Q: The target is the EIIA type-4 domain of the mannose-specific PTS EIIAB component from Escherichia coli O157:H7: TIAIVIGTHGWAAEQLLKTAEMLLGEQENVGWIDFVPGENAETLIEKYNAQLAKLDTTKGVLFLVDTWGGSPFNAASRIVVDKEHYEVIAGVNIPMLVETLMARDDDPSFDELVALAVETGRE

The starting binder is an antibody Fv, numbered sequentially along each chain: VH: QVQLVESGGGVVQPGRSLRLSCAASGFTFSDSWMHWVRQAPGKGLEWVAVIDIKGSLTYSVDSVKGRFTISRDNSKNTLFLQMNSLRAEDTAVYYCAKNPGFGGGIAAMDVWGQGTTVTVSS VL: QSVLTQPPSVSAAPGQKVTISCSGSSSELALLDFSWYQQLPGTAPKLLIYDDDKRPSGIPDRFSGSKSGTSTTLGITGLQTGDEADYYCGTDNSSSQTGVFGGGTKLTVL

Predicted complex (target, then binder):
Amino acid sequence: TIAIVIGTHGWAAEQLLKTAEMLLGEQENVGWIDFVPGENAETLIEKYNAQLAKLDTTKGVLFLVDTWGGSPFNAASRIVVDKEHYEVIAGVNIPMLVETLMARDDDPSFDELVALAVETGRE
Amino acid sequence: QVQLVESGGGVVQPGRSLRLSCAASGFTFSDSWMHWVRQAPGKGLEWVAVIDIKGSLTYSVDSVKGRFTISRDNSKNTLFLQMNSLRAEDTAVYYCAKNPGFGGGIAAMDVWGQGTTVTVSS
Amino acid sequence: QSVLTQPPSVSAAPGQKVTISCSGSSSELALLDFSWYQQLPGTAPKLLIYDDDKRPSGIPDRFSGSKSGTSTTLGITGLQTGDEADYYCGTDNSSSQTGVFGGGTKLTVL
Repeated sequence: TIAIVIGTHGWAAEQLLKTAEMLLGEQENVGWIDFVPGENAETLIEKYNAQLAKLDTTKGVLFLVDTWGGSPFNAASRIVVDKEHYEVIAGVNIPMLVETLMARDDDPSFDELVALAVETGRE
Repeated sequence: QVQLVESGGGVVQPGRSLRLSCAASGFTFSDSWMHWVRQAPGKGLEWVAVIDIKGSLTYSVDSVKGRFTISRDNSKNTLFLQMNSLRAEDTAVYYCAKNPGFGGGIAAMDVWGQGTTVTVSS
Repeated sequence: QSVLTQPPSVSAAPGQKVTISCSGSSSELALLDFSWYQQLPGTAPKLLIYDDDKRPSGIPDRFSGSKSGTSTTLGITGLQTGDEADYYCGTDNSSSQTGVFGGGTKLTVL
């Protein structure tokens, strides 16, 4: 499956995943990080990379973050820049996460999953 | 000492082009997101564009999209703004600025240049 | 689209305290970090506050920042004539993927 990593200000990322799992059942190949006081983009890059090391990244990685321009977005943007099938999308919420996880189970192409995530984040 | 120096400003007619440069020194240029900000005479600051550390991601205000291109050459520690199809409303002092490389948002700017003046008039 | 609103001007006497407000209507601003900049006449802007309330090295502690919801405030105590300048707040505009500044506040020290 395509790996998904959730990054948010504060402690919301784990709770978003738990809420999606309440609706969909346990999800494999999903990581998360929090952005808490005292951290910066470089510590977030380290936290993201630690999550990626636990995941199967062979089909690509989709970062879902809370706000464009915030530190979770900035850190993910530095990771994806030179990598094929790596992307970051801002605006993560429960509908976006649930729809993205459901579509992932249908074994889409990376580009198809990115397009869906962008569309559902706008709604 | 961290320093940014802009150049390339001048007086041009509408529809013409200019290329602004920003020479950086005193820090690792390739580690910082870089910005252009402009200020029309007697007006406030207007953010124009930003570029990531490698030049792969760029963002700009709608009023300049399709006309202005931000770029960088990390081997020369230089930031650029290519300004095409210039209009009278582009008349401003143009500053380059660097992101501090830590903290919250992309839009934080800790070091600024002195600015270079662009005047677009017929 | 989010617009950052600042009062056009404020004034106070030397030695007094002044506050300058900066507010926007978009709820996304609550998740974003604000910066404050000082622009002395004829000079480039200078960063005073980043991440809502942090001072870079060299900025005296009489400058302070705070944030509540989508509003941020710059405080200046022990006002000096050299503080007479334009002050700008700045943050990200997440919907347009751009930076944004407030309209600026002219501080006059009387």

What does the site look like?

A: It includes a target loop from T67 to G70, a helix bearing F73, N74, S77, R78, V80 and V81, a loop from D82 to E84, and strand residues such as H9, Y86 and E87. All structures and binding effects here are model predictions, and experiments might disagree.

Q: With VH I106Q, is binding to the target tightened or loosened?

A: Seemingly neither; the prediction is equally poor. The starting Fv has no reliable placement on the target, and a polar side chain at this CDR-H3 position doesn't supply one. The start remains the parent, the design each trial builds on.

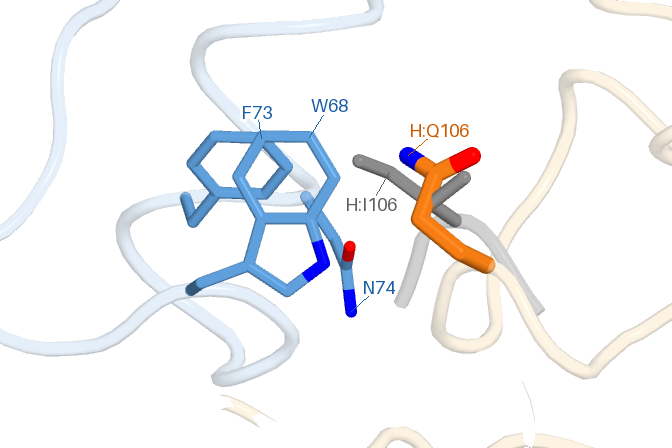
VH I106Q near target W68, F73 and N74, with the old side chain overlaid in gray, the new in orange and the target in blue. Each close-up shows one of several predicted models, with close polar atoms joined by dashes; only those that persist from model to model count as bonds in the text.

Q: I'd welcome your opinion on whether VH I106V + VL Q97M pushes affinity up or down.

A: Neither direction, as modelled. With these hydrophobic replacements in CDR-H3 and CDR-L3, the binding arrangement stays uncertain.

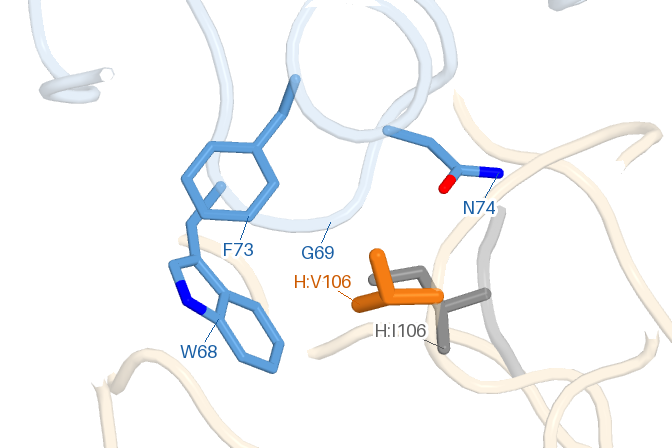
VH I106V beside target W68, G69, F73 and N74.

Q: Would swapping the parent for VH K54R + VH Y59F + VH I106S improve our hit?

A: No, it's a lateral change in the prediction. There are still no trustworthy contacts to interpret.

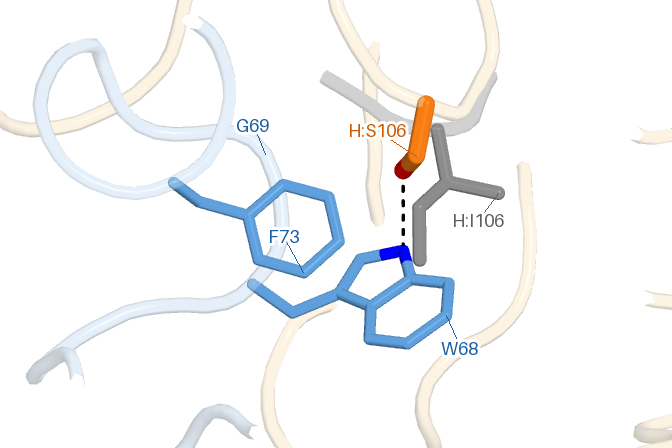
VH I106S, old binder overlaid, near target W68, G69 and F73.

Q: Answer with up, down, or flat: how does VH Y59V affect binding?

A: Flat, as computed. Trading this CDR-H2 ring for a small branched side chain leaves the Fv just as poorly placed.

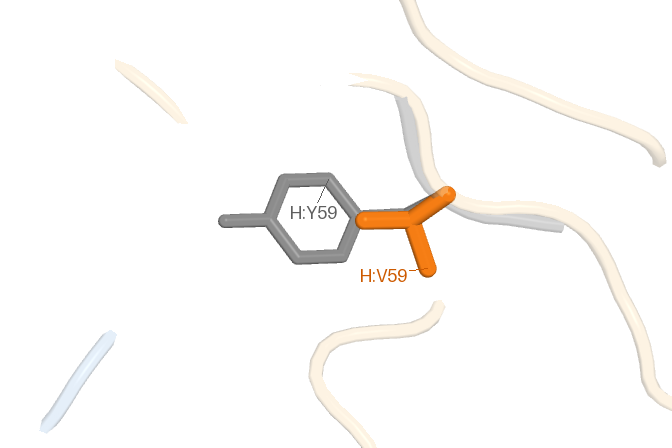
VH Y59V, old binder overlaid, with no target residue near enough to draw.

Q: With VL Q97K, is binding tightened or loosened?

A: Tightened, by the look of the prediction. A credible complex appears, with VL K97 resting against target W68. Lysine's long carbon chain may suit the indole face. This becomes the parent.

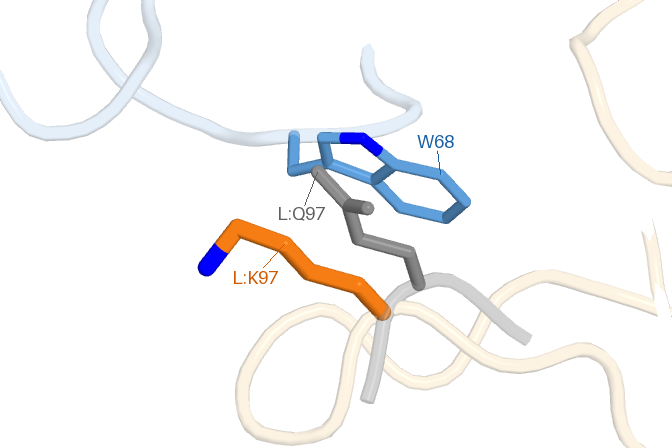
VL Q97K beside target W68.

Q: In your opinion, does VH F102G + VL K97Q push affinity up or down?

A: Down, as predicted. In the parent, VH F102 grazes target R78 and VL K97 lies against target W68; now the placement is unreliable again. Neither replacement can be blamed separately, and the parent stays.

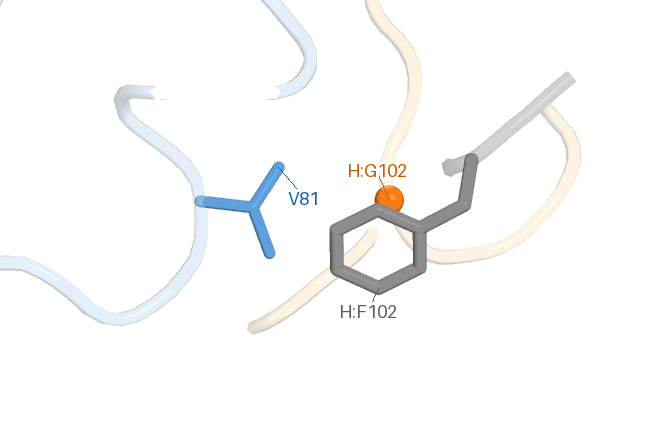
VH F102G, old binder overlaid, near target V81.

Q: Would swapping the parent for VH I53G + VL E28I + VL K97Q improve our hit?

A: Yes, a predicted improvement, and all are kept. VH G53 only brushes target V81, where isoleucine packed. VL I28 meets target T67, whereas glutamate had no steady partner, and VL Q97 lies against target W68 as lysine did, so lysine isn't essential there.

The Fv seems to shift. VH W33 gains packing with target F73 and S77, VH D52 nears the similarly charged target E87, and hydrogen bonds from VL L31 to target H9 and VL D33 to target S71 disappear. No single replacement earns the credit.

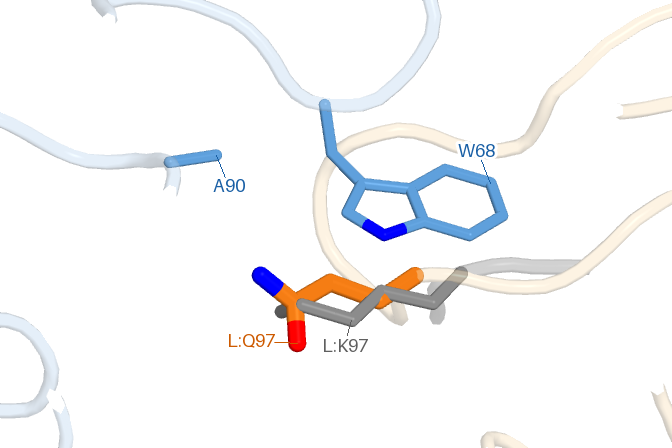
VL K97Q near target W68 and A90.

Q: Up, down, or flat: how does VL D33Q + VL D92T affect binding?

A: Up, in the model, making this the parent. VL Q33 skims target S71 as well as N74, and VL T92 sits against target W68 and G69 as aspartate did. VH W33 loses its packing with target F73. Those contacts hardly explain the gain, though removing negative charges may make this uncharged patch easier to bury.

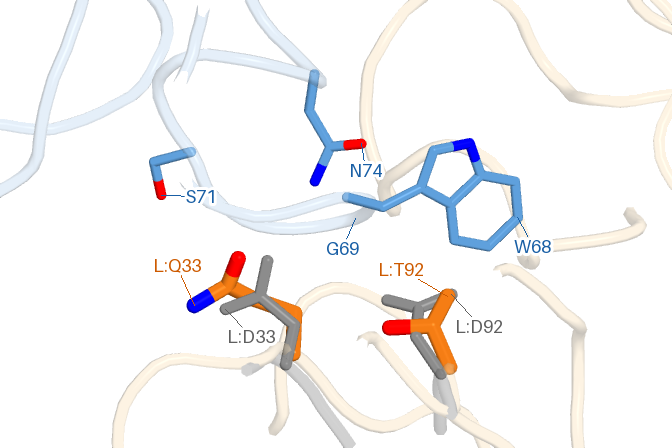
VL D33Q + VL D92T near target W68, G69, S71 and N74.

Q: Does VL G99M tighten or loosen binding?

A: Seemingly neither, as computed. Methionine presses against target W68, which glycine scarcely reached. VH W33 and I106 gain packing with target F73 and G69 respectively, while the VH F102 backbone loses its hydrogen bond to target R78. These changes may offset each other, and the parent stays.

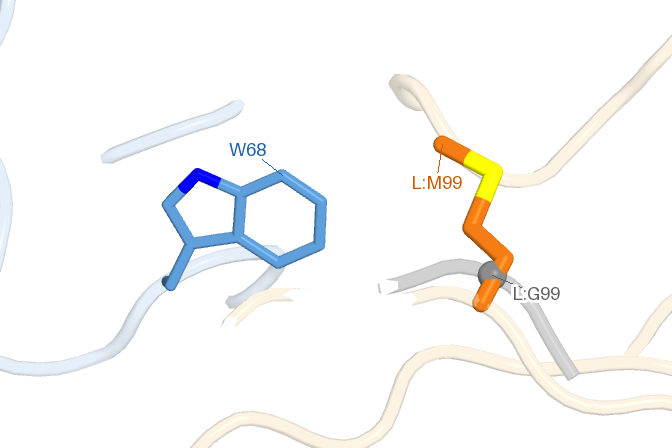
VL G99M beside target W68.

Q: What's your view on VH K54H + VH Y59M + VL Q97Y: affinity up or down?

A: Predicted affinity goes far down, with no dependable placement left. In the parent, VH K54 forms a salt bridge with target E87 and hydrogen bonds to the backbone of target V80 and Y86, while VH Y59 and VL Q97 both contact target W68. Disturbing both patches together may be too much.

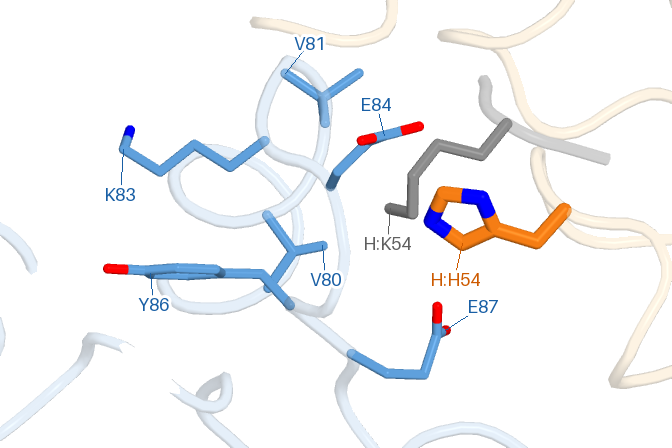
VH K54H near target V80, V81, K83, Y86 and E87.

Q: Would VH Y59R + VL Q97V be an improvement on the parent?

A: No, a large predicted setback. Both old side chains lie against target W68, and the variant has no convincing bound arrangement. Perhaps arginine and the shorter valine cannot reproduce that fit, but their effects aren't separated.

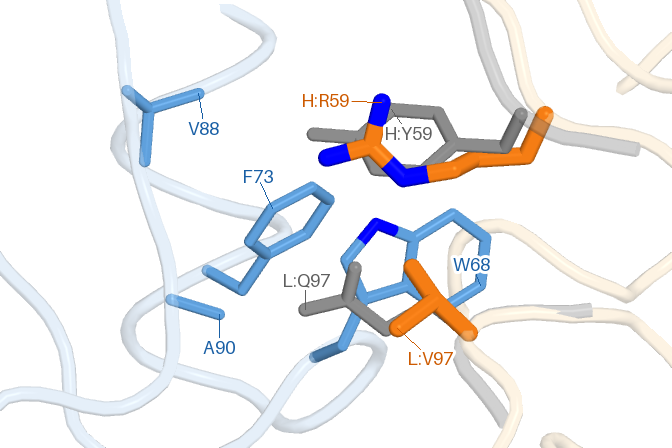
VH Y59R + VL Q97V near target W68, F73, V88 and A90.

Q: Up, down, or flat for VH K54V?

A: Flat, in the prediction, so it isn't kept. Valine gives up lysine's salt bridge and side-chain hydrogen bonds, but nestles against target D82 and K83. Its backbone and that of VH G53 bond to the target V81 backbone, and VH W33 engages target S77 and V81, while VH F102 loses its bond to target R78. The new contacts plausibly compensate for the lost charge.

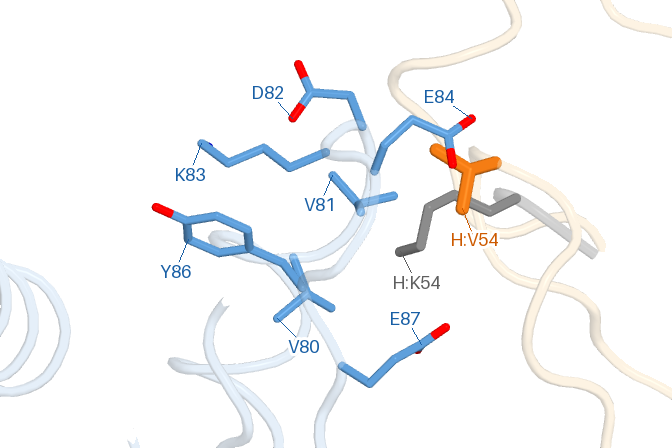
VH K54V near target V81, D82, K83 and E87.

Q: With VH L57S + VL T92A, is binding tightened or loosened?

A: Greatly tightened, as modelled, and this becomes the parent. VH L57 lay against target E87 and I89; serine instead hydrogen bonds to that glutamate. VL A92 keeps contact with target W68 but leaves G69.

Elsewhere, VH W33 bonds to the target S77 backbone and leans on target V81, VH G53 bonds backbone to backbone with that valine, and VH F102 loses its bond to target R78. A hydroxyl suits a carboxylate better than leucine does, and smaller side chains may allow closer seating, though neither replacement is tested alone.

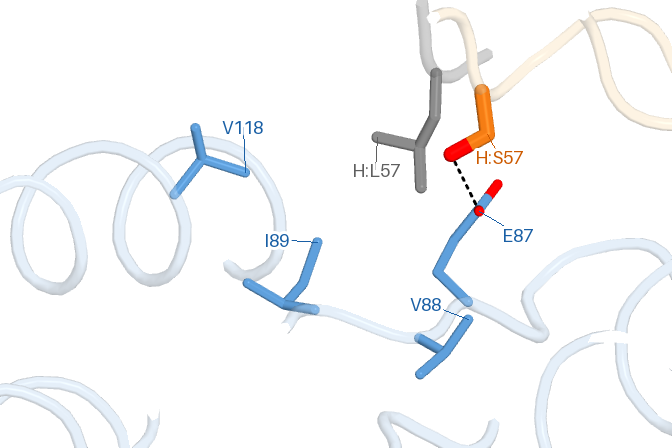
VH L57S near target E87, V88, I89 and V118.

Q: Would you say VH W33M + VL T98H pushes affinity up or down?

A: Sharply down, by prediction. Methionine cannot donate tryptophan's hydrogen bond to the target S77 backbone and only grazes target V81. VL H98, like threonine, hardly reaches target W68. VL S94 gains packing there, but VH K54 loses a bond to the target K83 backbone. Losing the indole is the likelier cause, although it isn't isolated.

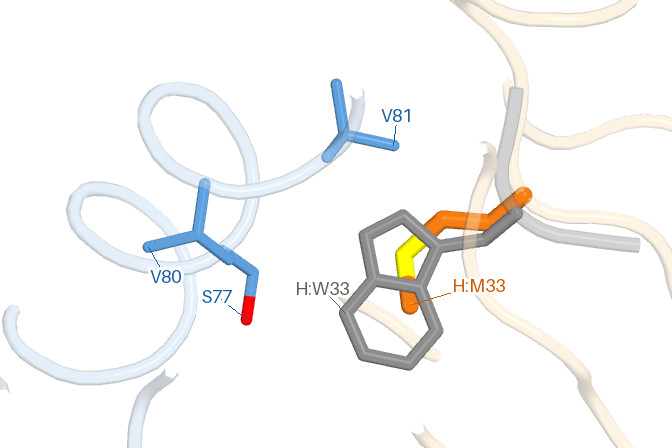
VH W33M near target S77, V80 and V81.

Q: Would swapping the parent for VH D31I + VL I28D + VL Q97P improve our hit?

A: No, a major computed setback, and the placement becomes uncertain. In the parent, VH D31 sits near the similarly charged target D82, VL I28 brushes target T67, and VL Q97 rests on target W68. Any relief of repulsion is apparently outweighed, possibly by proline distorting CDR-L3 or by the new charge in CDR-L1.

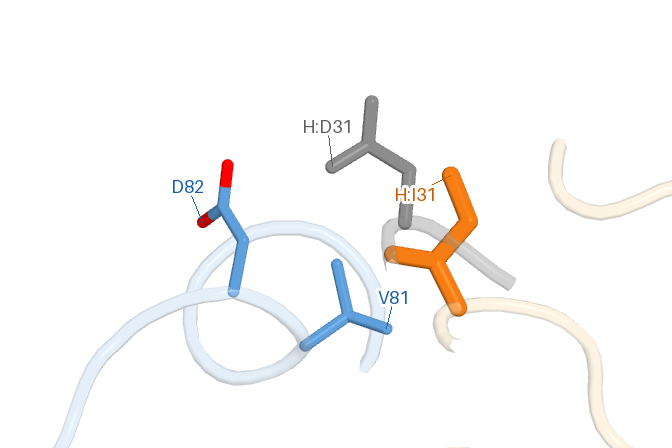
VH D31I near target V81 and D82.

Q: Answer with up, down, or flat: what does VH I106Q + VL L32Y do to binding?

A: Far down, in the model, with no reliable complex. VH I106 had covered target W68 and F73, its backbone bonded to target N74, while VL L32 skimmed target T67 through G70. Glutamine may be too polar for that aromatic patch, or tyrosine too bulky beside the loop.

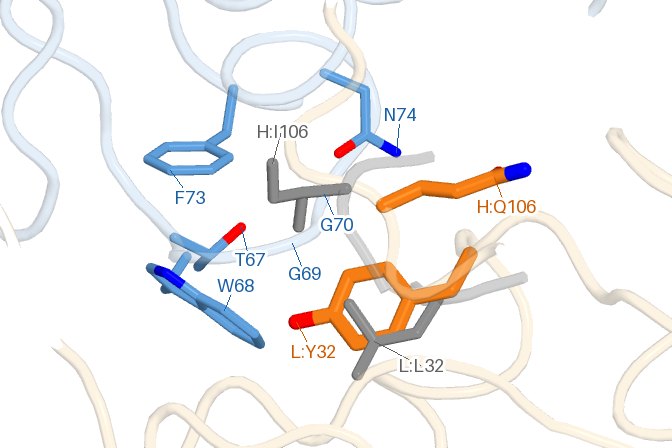
VH I106Q + VL L32Y near target T67 through G70, F73 and N74.

Q: With VH D52R + VL I28N, is binding tightened or loosened?

A: Seemingly neither, as predicted, so the parent stays. VH R52 turns a like-charge pairing with target E87 into a salt bridge, lies against target V80 and V81, and bonds to the backbone of target V80, K83 and Y86. But VH K54 loses those same backbone bonds, suggesting that arginine largely takes over its job. VL N28 loses isoleucine's faint contact with target T67.

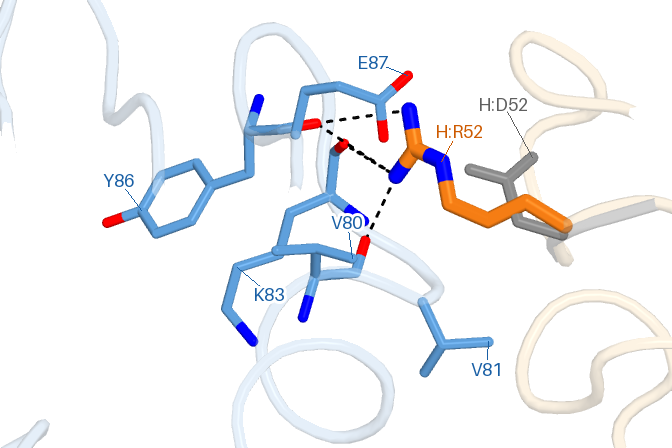
VH D52R near target V80, V81, K83, Y86 and E87.

Q: Which design ranks best overall?

A: The one carrying VH I53G + VH L57S + VL E28I + VL D33Q + VL D92A. It has a confidently modelled interface and far better predicted binding than the start: VH: QVQLVESGGGVVQPGRSLRLSCAASGFTFSDSWMHWVRQAPGKGLEWVAVIDGKGSSTYSVDSVKGRFTISRDNSKNTLFLQMNSLRAEDTAVYYCAKNPGFGGGIAAMDVWGQGTTVTVSS VL: QSVLTQPPSVSAAPGQKVTISCSGSSSILALLQFSWYQQLPGTAPKLLIYDDDKRPSGIPDRFSGSKSGTSTTLGITGLQTGDEADYYCGTANSSSQTGVFGGGTKLTVL

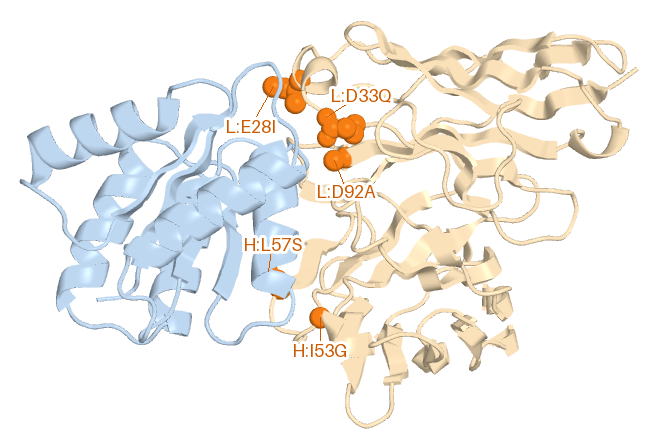
The final complex, with the target pale blue, the binder pale orange and side chains that differ from the start as orange spheres.

Q: What does this target want from a binder?

A: The predictions favor surrounding target W68 with an aromatic VH Y59, a hydrophobic VH I106 that also covers target F73, a small uncharged VL A92, and glutamine or lysine at VL 97. Along the target helix, they favor VH W33 against S77 and V81, with glycine at VH 53 bonding to the backbone. Target E87 is met by the small hydroxyls of VH S56 and S57 and by VH K54, although valine there does about as well in an earlier parent.

Extra bulk at VL 99 brings no predicted gain, nor does the variant adding a positive charge at VH 52. The predictions argue against combinations that remove VH W33 or disrupt the packing around target W68, bearing in mind that those losses all involve several replacements at once.